Side-chain substitutions in a minibinder against a Mannheimia Sel1 repeat family protein

The target is a Sel1 repeat family protein from Mannheimia: MYKQFLKSILLTTVATFSLSTVVNAKPIPKNVTYNQIYDGIEAKAYKFDDLVAAVKKEQPNVLGFWAYLFYEGKKFDEAHTHAQKAIVKNDALGKFIVGNLYLDGYKHNSSREGSKLITQACVDGKLGQKFSKVTWIVKMCDTALGKD

The starting minibinder: MKETNKERGKQVVAEVKEQLKGATPEEKAEIRARKREELHYLLDPNNPDATEPVSEEDFVALVFDFLFAQ

All structures and binding effects here come from computed models of the complex and assessments of their interfaces, not from measurement.

1. With the starting binder as the template, what does L67R do in helix 3? Result: It is predicted to destabilize the complex greatly. Leu67 rests against the target's Glu72, so arginine might seem to offer a salt bridge, yet no reliable binding pose emerges. The position may need a compact, nonpolar side chain.

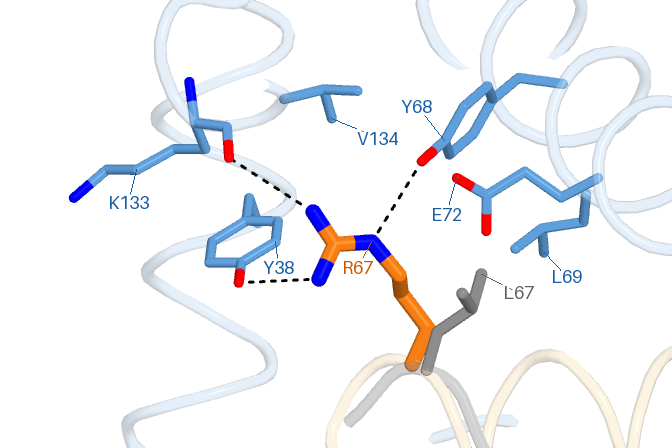
L67R, with the old side chain gray, the new one orange, and target residues including Tyr68, Leu69 and Glu72 blue. Only one of the repeated predictions is pictured each time, with dashes for its possible hydrogen bonds; some don't hold up in repeat predictions, and the text doesn't count them.

2. What follows from R36A in helix 2? Result: Predicted stability is about the same. Arg36 forms a salt bridge with the target's Glu72 and a hydrogen bond to its backbone. Alanine makes no lasting contact and the binder shifts, suggesting that these bonds help position it but add little net stability.

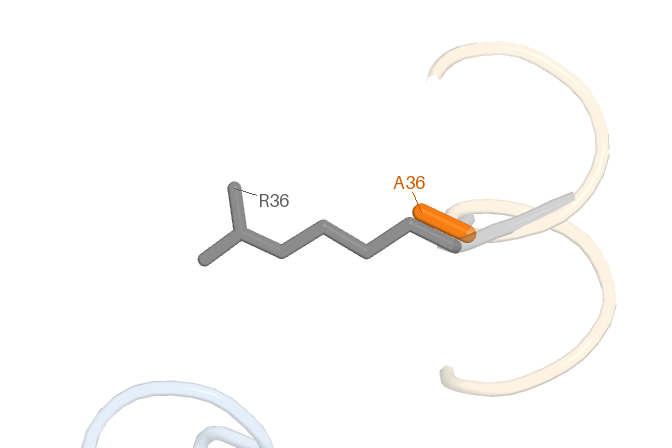
R36A, with the old binder overlaid on the new pose and no target residue near enough to draw.

3. How do R36S and F68V fare together? Result: The pair is predicted to destabilize the complex. Ser36 lets go of the target's Glu72, while Val68 keeps target residues Tyr38 and Glu42 but no longer reaches Ile41 or Phe65. The binder's Glu57 and Phe64 also lose the target's Phe48 and Leu51, respectively. Since R36A is neutral, the missing ring is the likelier cause.

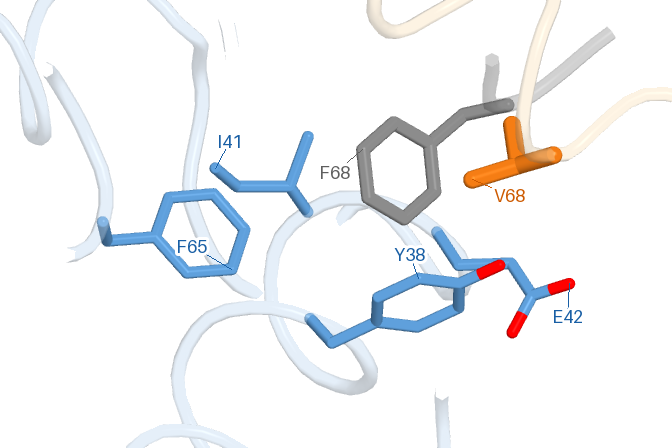
F68V beside the target's Tyr38, Ile41, Glu42 and Phe65.

4. What if E56R reverses a charge in helix 3? Result: Strong destabilization is predicted. Glu56 lies against the target's Phe70 and like-charged Glu78, and hydrogen-bonds to its His82. Arginine could in principle relieve the repulsion, but the design cannot be placed with confidence. Fit and the His82 bond may matter more than the neighboring charge.

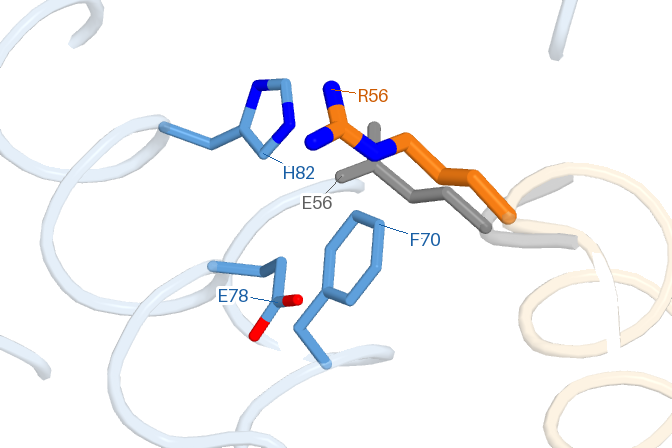
E56R overlaid on the template's pose, with the target's Phe70, Glu78 and His82.

5. What does shortening a helix 3 side chain with V60A do? Result: It is predicted to stabilize the complex, and this design becomes the template. Alanine keeps valine's contacts with the target's Phe48, Trp66 and Phe70 but gives up Leu69. The binder's Phe64 now reaches that leucine, and its Glu56 packs against the target's His82. A small, helix-favoring residue probably lets its neighbors settle closer.

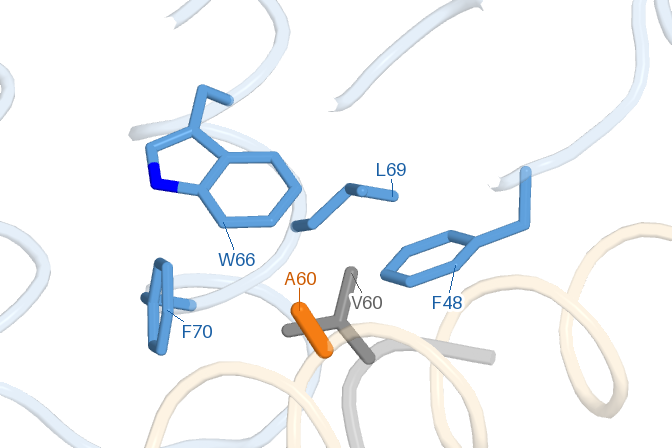
V60A among the target's Phe48, Trp66, Leu69 and Phe70.

6. And A61G, one residue along? Result: The modelled complex is about as stable as before, so the template stays. Ala61 leans on the target's Phe48, which glycine only grazes. That methyl contact seems to contribute little.

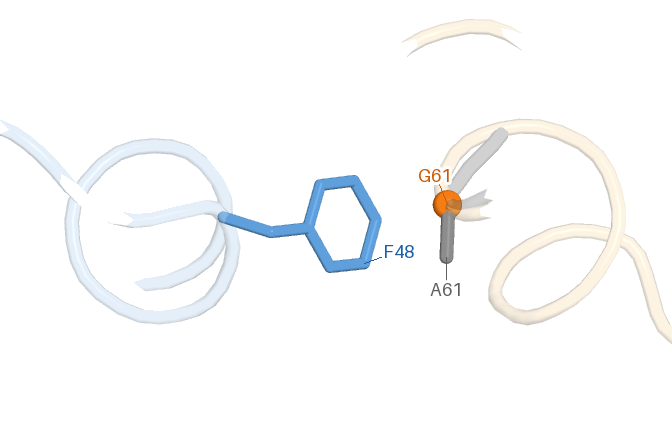
A61G beside the target's Phe48.

7. What happens with Q70R, in the binder's terminal loop? Result: This substitution is predicted to destabilize the complex. Both glutamine and arginine merely brush the target's Glu42, so local contacts do not explain it. Elsewhere, the binder's His40 loses its hydrogen bond to the target's Glu72 backbone and its contact with Gly73.

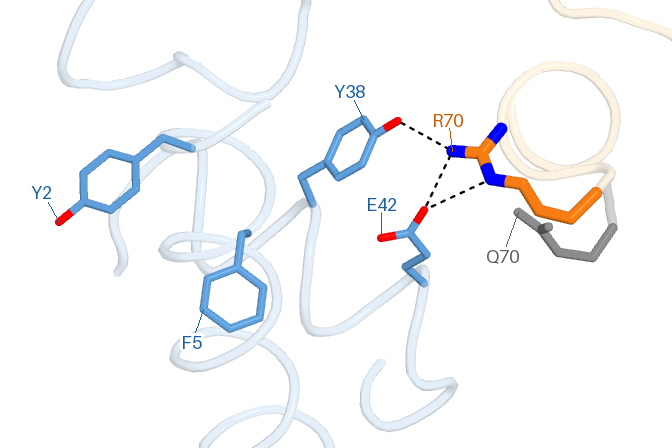
Q70R with the target's Tyr2, Phe5, Tyr38 and Glu42.

8. How does A61T compare with the template? Result: It is predicted to destabilize the complex severely. Where alanine sits against the target's Phe48, threonine leaves no dependable pose. Its branched beta carbon may suit this stretch of helix poorly.

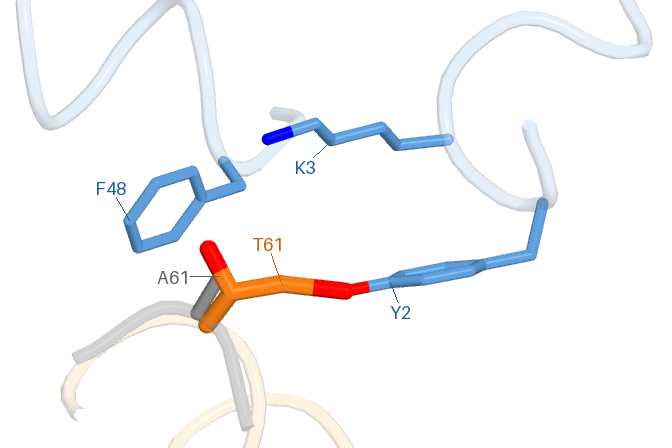
A61T with the target's Tyr2, Lys3 and Phe48.

9. What comes of two tryptophans, E56W and E57W? Result: A large destabilization is predicted. In the template, Glu56 bonds to the target's His82, and Glu57 covers the target's Phe48 and Val52 near Asp49. With both replaced, the binder's placement is uncertain. The rings may be too bulky, though their effects cannot be separated.

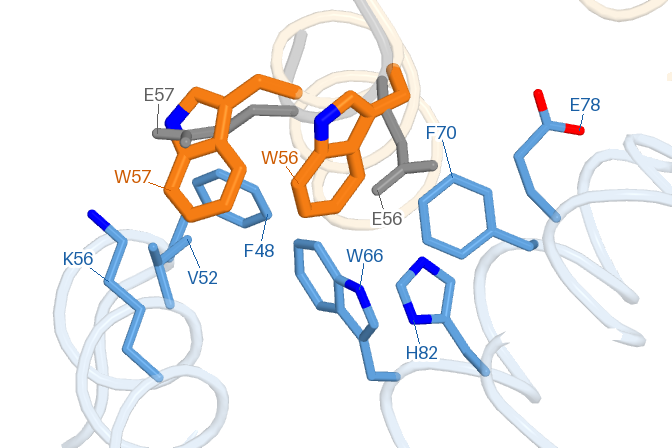
E56W and E57W overlaid on the template's pose, with target residues including Phe48, Val52, Phe70 and His82.

10. What does H40D bring to helix 2? Result: Predicted stability hardly changes, and the template keeps histidine. His40 hydrogen-bonds to the target's Glu72 backbone and touches Gly73 and Lys74; aspartate retains only Lys74, adding a salt bridge. The binder's Phe64 also gains the target's Lys47, and its Gln70 bonds to the target's Glu42 backbone. Gains and losses appear to cancel.

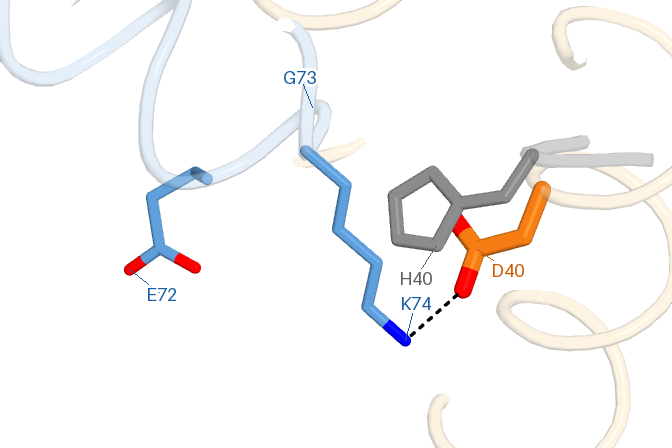
H40D beside the target's Glu72, Gly73 and Lys74.

11. What about L42A, also in helix 2? Result: The substitution is predicted to stabilize the complex and joins V60A in the template. Neither leucine nor alanine touches the target consistently, so contacts offer no explanation. An effect on the binder's own fold is possible.

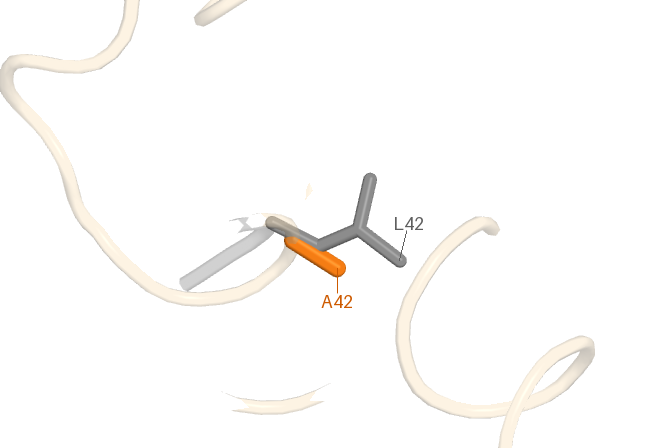
L42A, with no target residue close enough to show.

12. How do two tyrosines, E56Y and F64Y, perform? Result: Together they are predicted to destabilize the complex greatly. Tyr64 adds hydrogen bonds to the target backbone at Tyr46 and Phe48 but loses Lys47. Tyr56 meets the target's Trp66 and Phe70, leaving Glu78 and His82, and the binder's Glu57 comes away from the target's Phe48 and Val52. Disruption around position 56 may outweigh the new bonds.

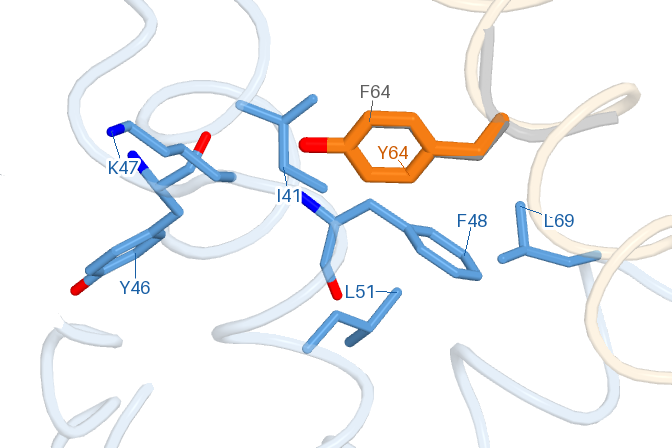
F64Y among target residues including Ile41, Tyr46, Phe48 and Leu51.

13. What if E56M is paired with F68W? Result: The prediction is a much less stable complex. Met56 touches the target's Phe70, Lys75 and Glu78, but not His82. Trp68 keeps phenylalanine's partners and adds the target's Leu69, which the binder's Phe64 loses. The missing His82 bond, crowding between the rings, or both could be responsible.

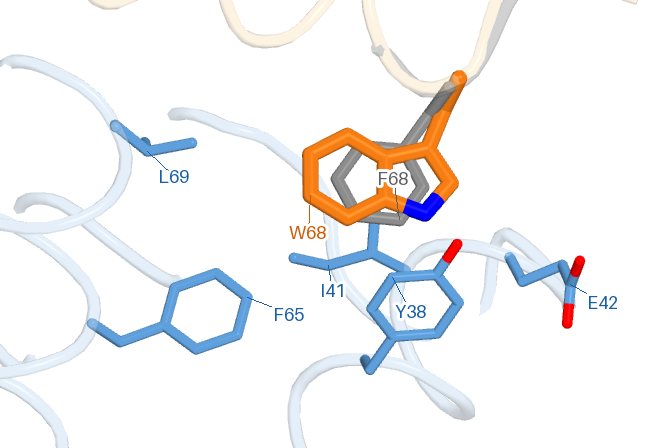
F68W with the target's Tyr38, Ile41, Glu42, Phe65 and Leu69.

14. Where do R36T and E56W lead? Result: They are predicted to destabilize the complex sharply. Thr36 loses the target's Glu72, and Trp56 trades the target's Glu78 and His82 for Trp66. The binder moves, and its Glu57 leaves the target's Phe48 and Val52. Given the neutral R36A, tryptophan is the stronger suspect.

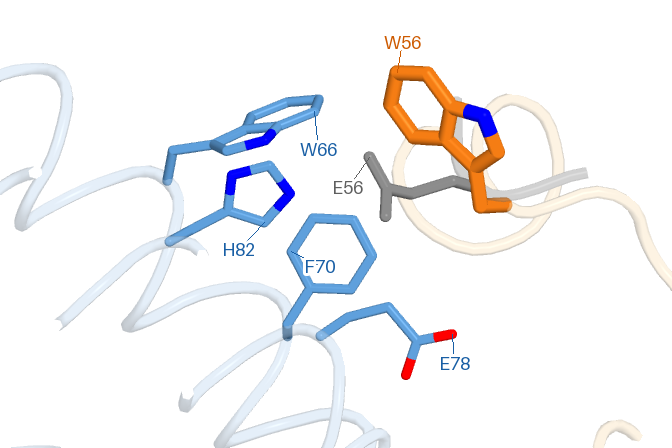
E56W with the target's Trp66, Phe70, Glu78 and His82.

15. What does F68P do near the end of helix 3? Result: Major destabilization is predicted. Phe68 spans the target's Tyr38, Ile41, Glu42 and Phe65, whereas proline reaches only Ile41. The binder's Leu67 moves from the target's Glu72 to Phe65 and Leu69, and its Phe64 loses that leucine. Proline removes a broad ring and, lacking a backbone NH, probably distorts the helix.

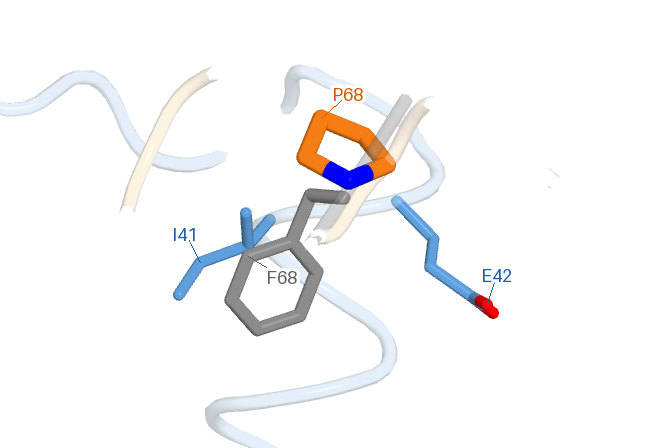
F68P, with the old binder overlaid on the new pose, beside the target's Ile41 and Glu42.

16. How does the design with E56N and F59A fare? Result: It is predicted to destabilize the complex substantially. Asn56 hydrogen-bonds to the target's Glu78 instead of His82. Phe59 covers the target's Phe70, Gly73 and Lys75, while alanine retains only Lys75. New contacts elsewhere, including a backbone hydrogen bond from the binder's Val54 to that lysine, apparently cannot compensate. Either substitution could be responsible.

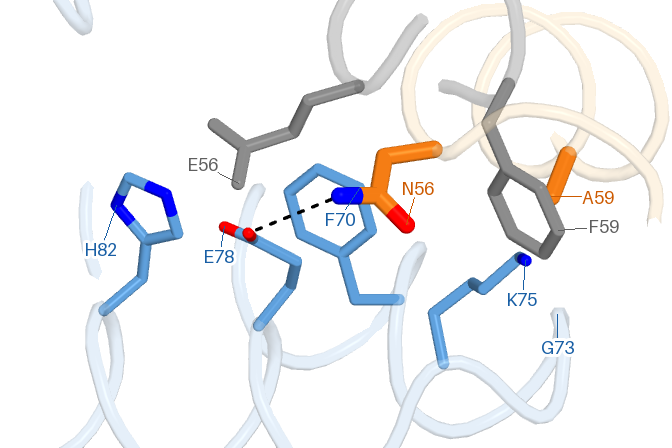
E56N and F59A with the target's Phe70, Gly73, Lys75, Glu78 and His82.

17. What happens when N5T in helix 1 accompanies A61K? Result: The pair is predicted to stabilize the complex, and both enter the template. Binder position 5 has no persistent target contact either way, and Lys61 rests on the target's Phe48 as alanine does. Unbranched lysine may fit the helix better than threonine at position 61, but the contacts do not explain the gain, and neither substitution can be credited alone.

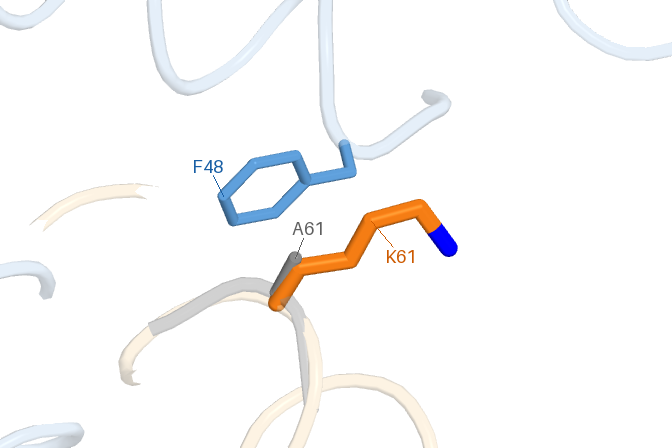
A61K beside the target's Phe48.

18. What does adding a hydroxyl through F59Y do? Result: It is predicted to destabilize the complex. Tyr59 keeps the target's Gly73 and Lys75 and hydrogen-bonds to the Gly73 backbone, but loses Phe70. The binder's His40 parts from the target's Glu72 and Gly73, although its Glu37 gains a salt bridge with the target's Lys74. Accommodating the hydroxyl seems to cost more than the new bonds return.

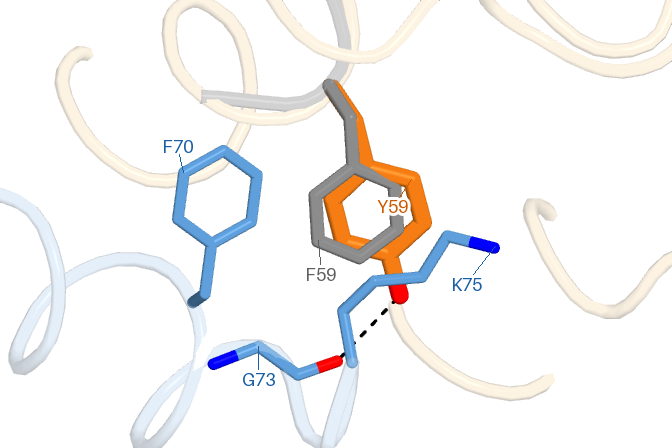
F59Y beside the target's Phe70, Gly73 and Lys75.

The best design carries N5T, L42A, V60A and A61K, and is predicted to form a far more stable complex than the starting binder, with a confidently modelled interface: MKETTKERGKQVVAEVKEQLKGATPEEKAEIRARKREELHYALDPNNPDATEPVSEEDFAKLVFDFLFAQ

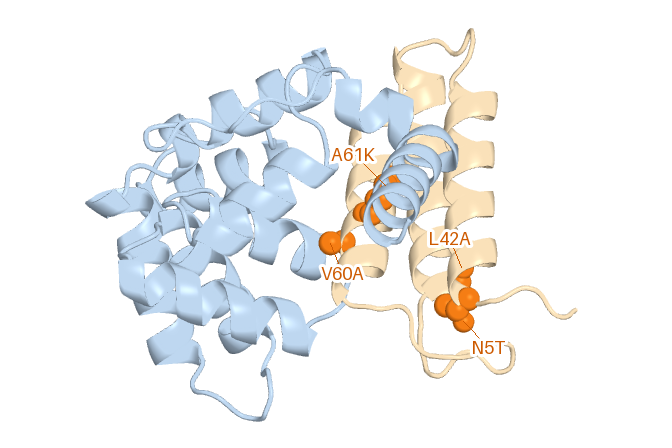
The whole final complex, with the target pale blue, the binder pale orange, and the side chains changed by N5T, L42A, V60A and A61K as orange spheres.

What, then, does this target want? The predictions favor a largely nonpolar face on binder helix 3. Small Ala60 fits against the target's Phe48, Trp66 and Phe70, flanked by the binder's Phe59, Val63, Phe64 and Leu67, while its Phe68 covers the target patch around Tyr38, Ile41 and Phe65. They also favor Glu56, bonded to the target's His82: every design replacing it fares far worse, though only E56R tests it alone. On helix 2, Arg36 and His40 engage the target from Glu72 to Lys74 but appear replaceable.

Binder position 61 accepts glycine, alanine or, alongside N5T, lysine, but the predictions disfavor threonine there. They also argue against arginine at 56, 67 or 70, tyrosine at 59 and proline at 68, and, less directly, against large aromatic rings at 56. Across these models, preserving the close fit of helix 3 appears to count for more than adding a hydrogen bond or a complementary charge.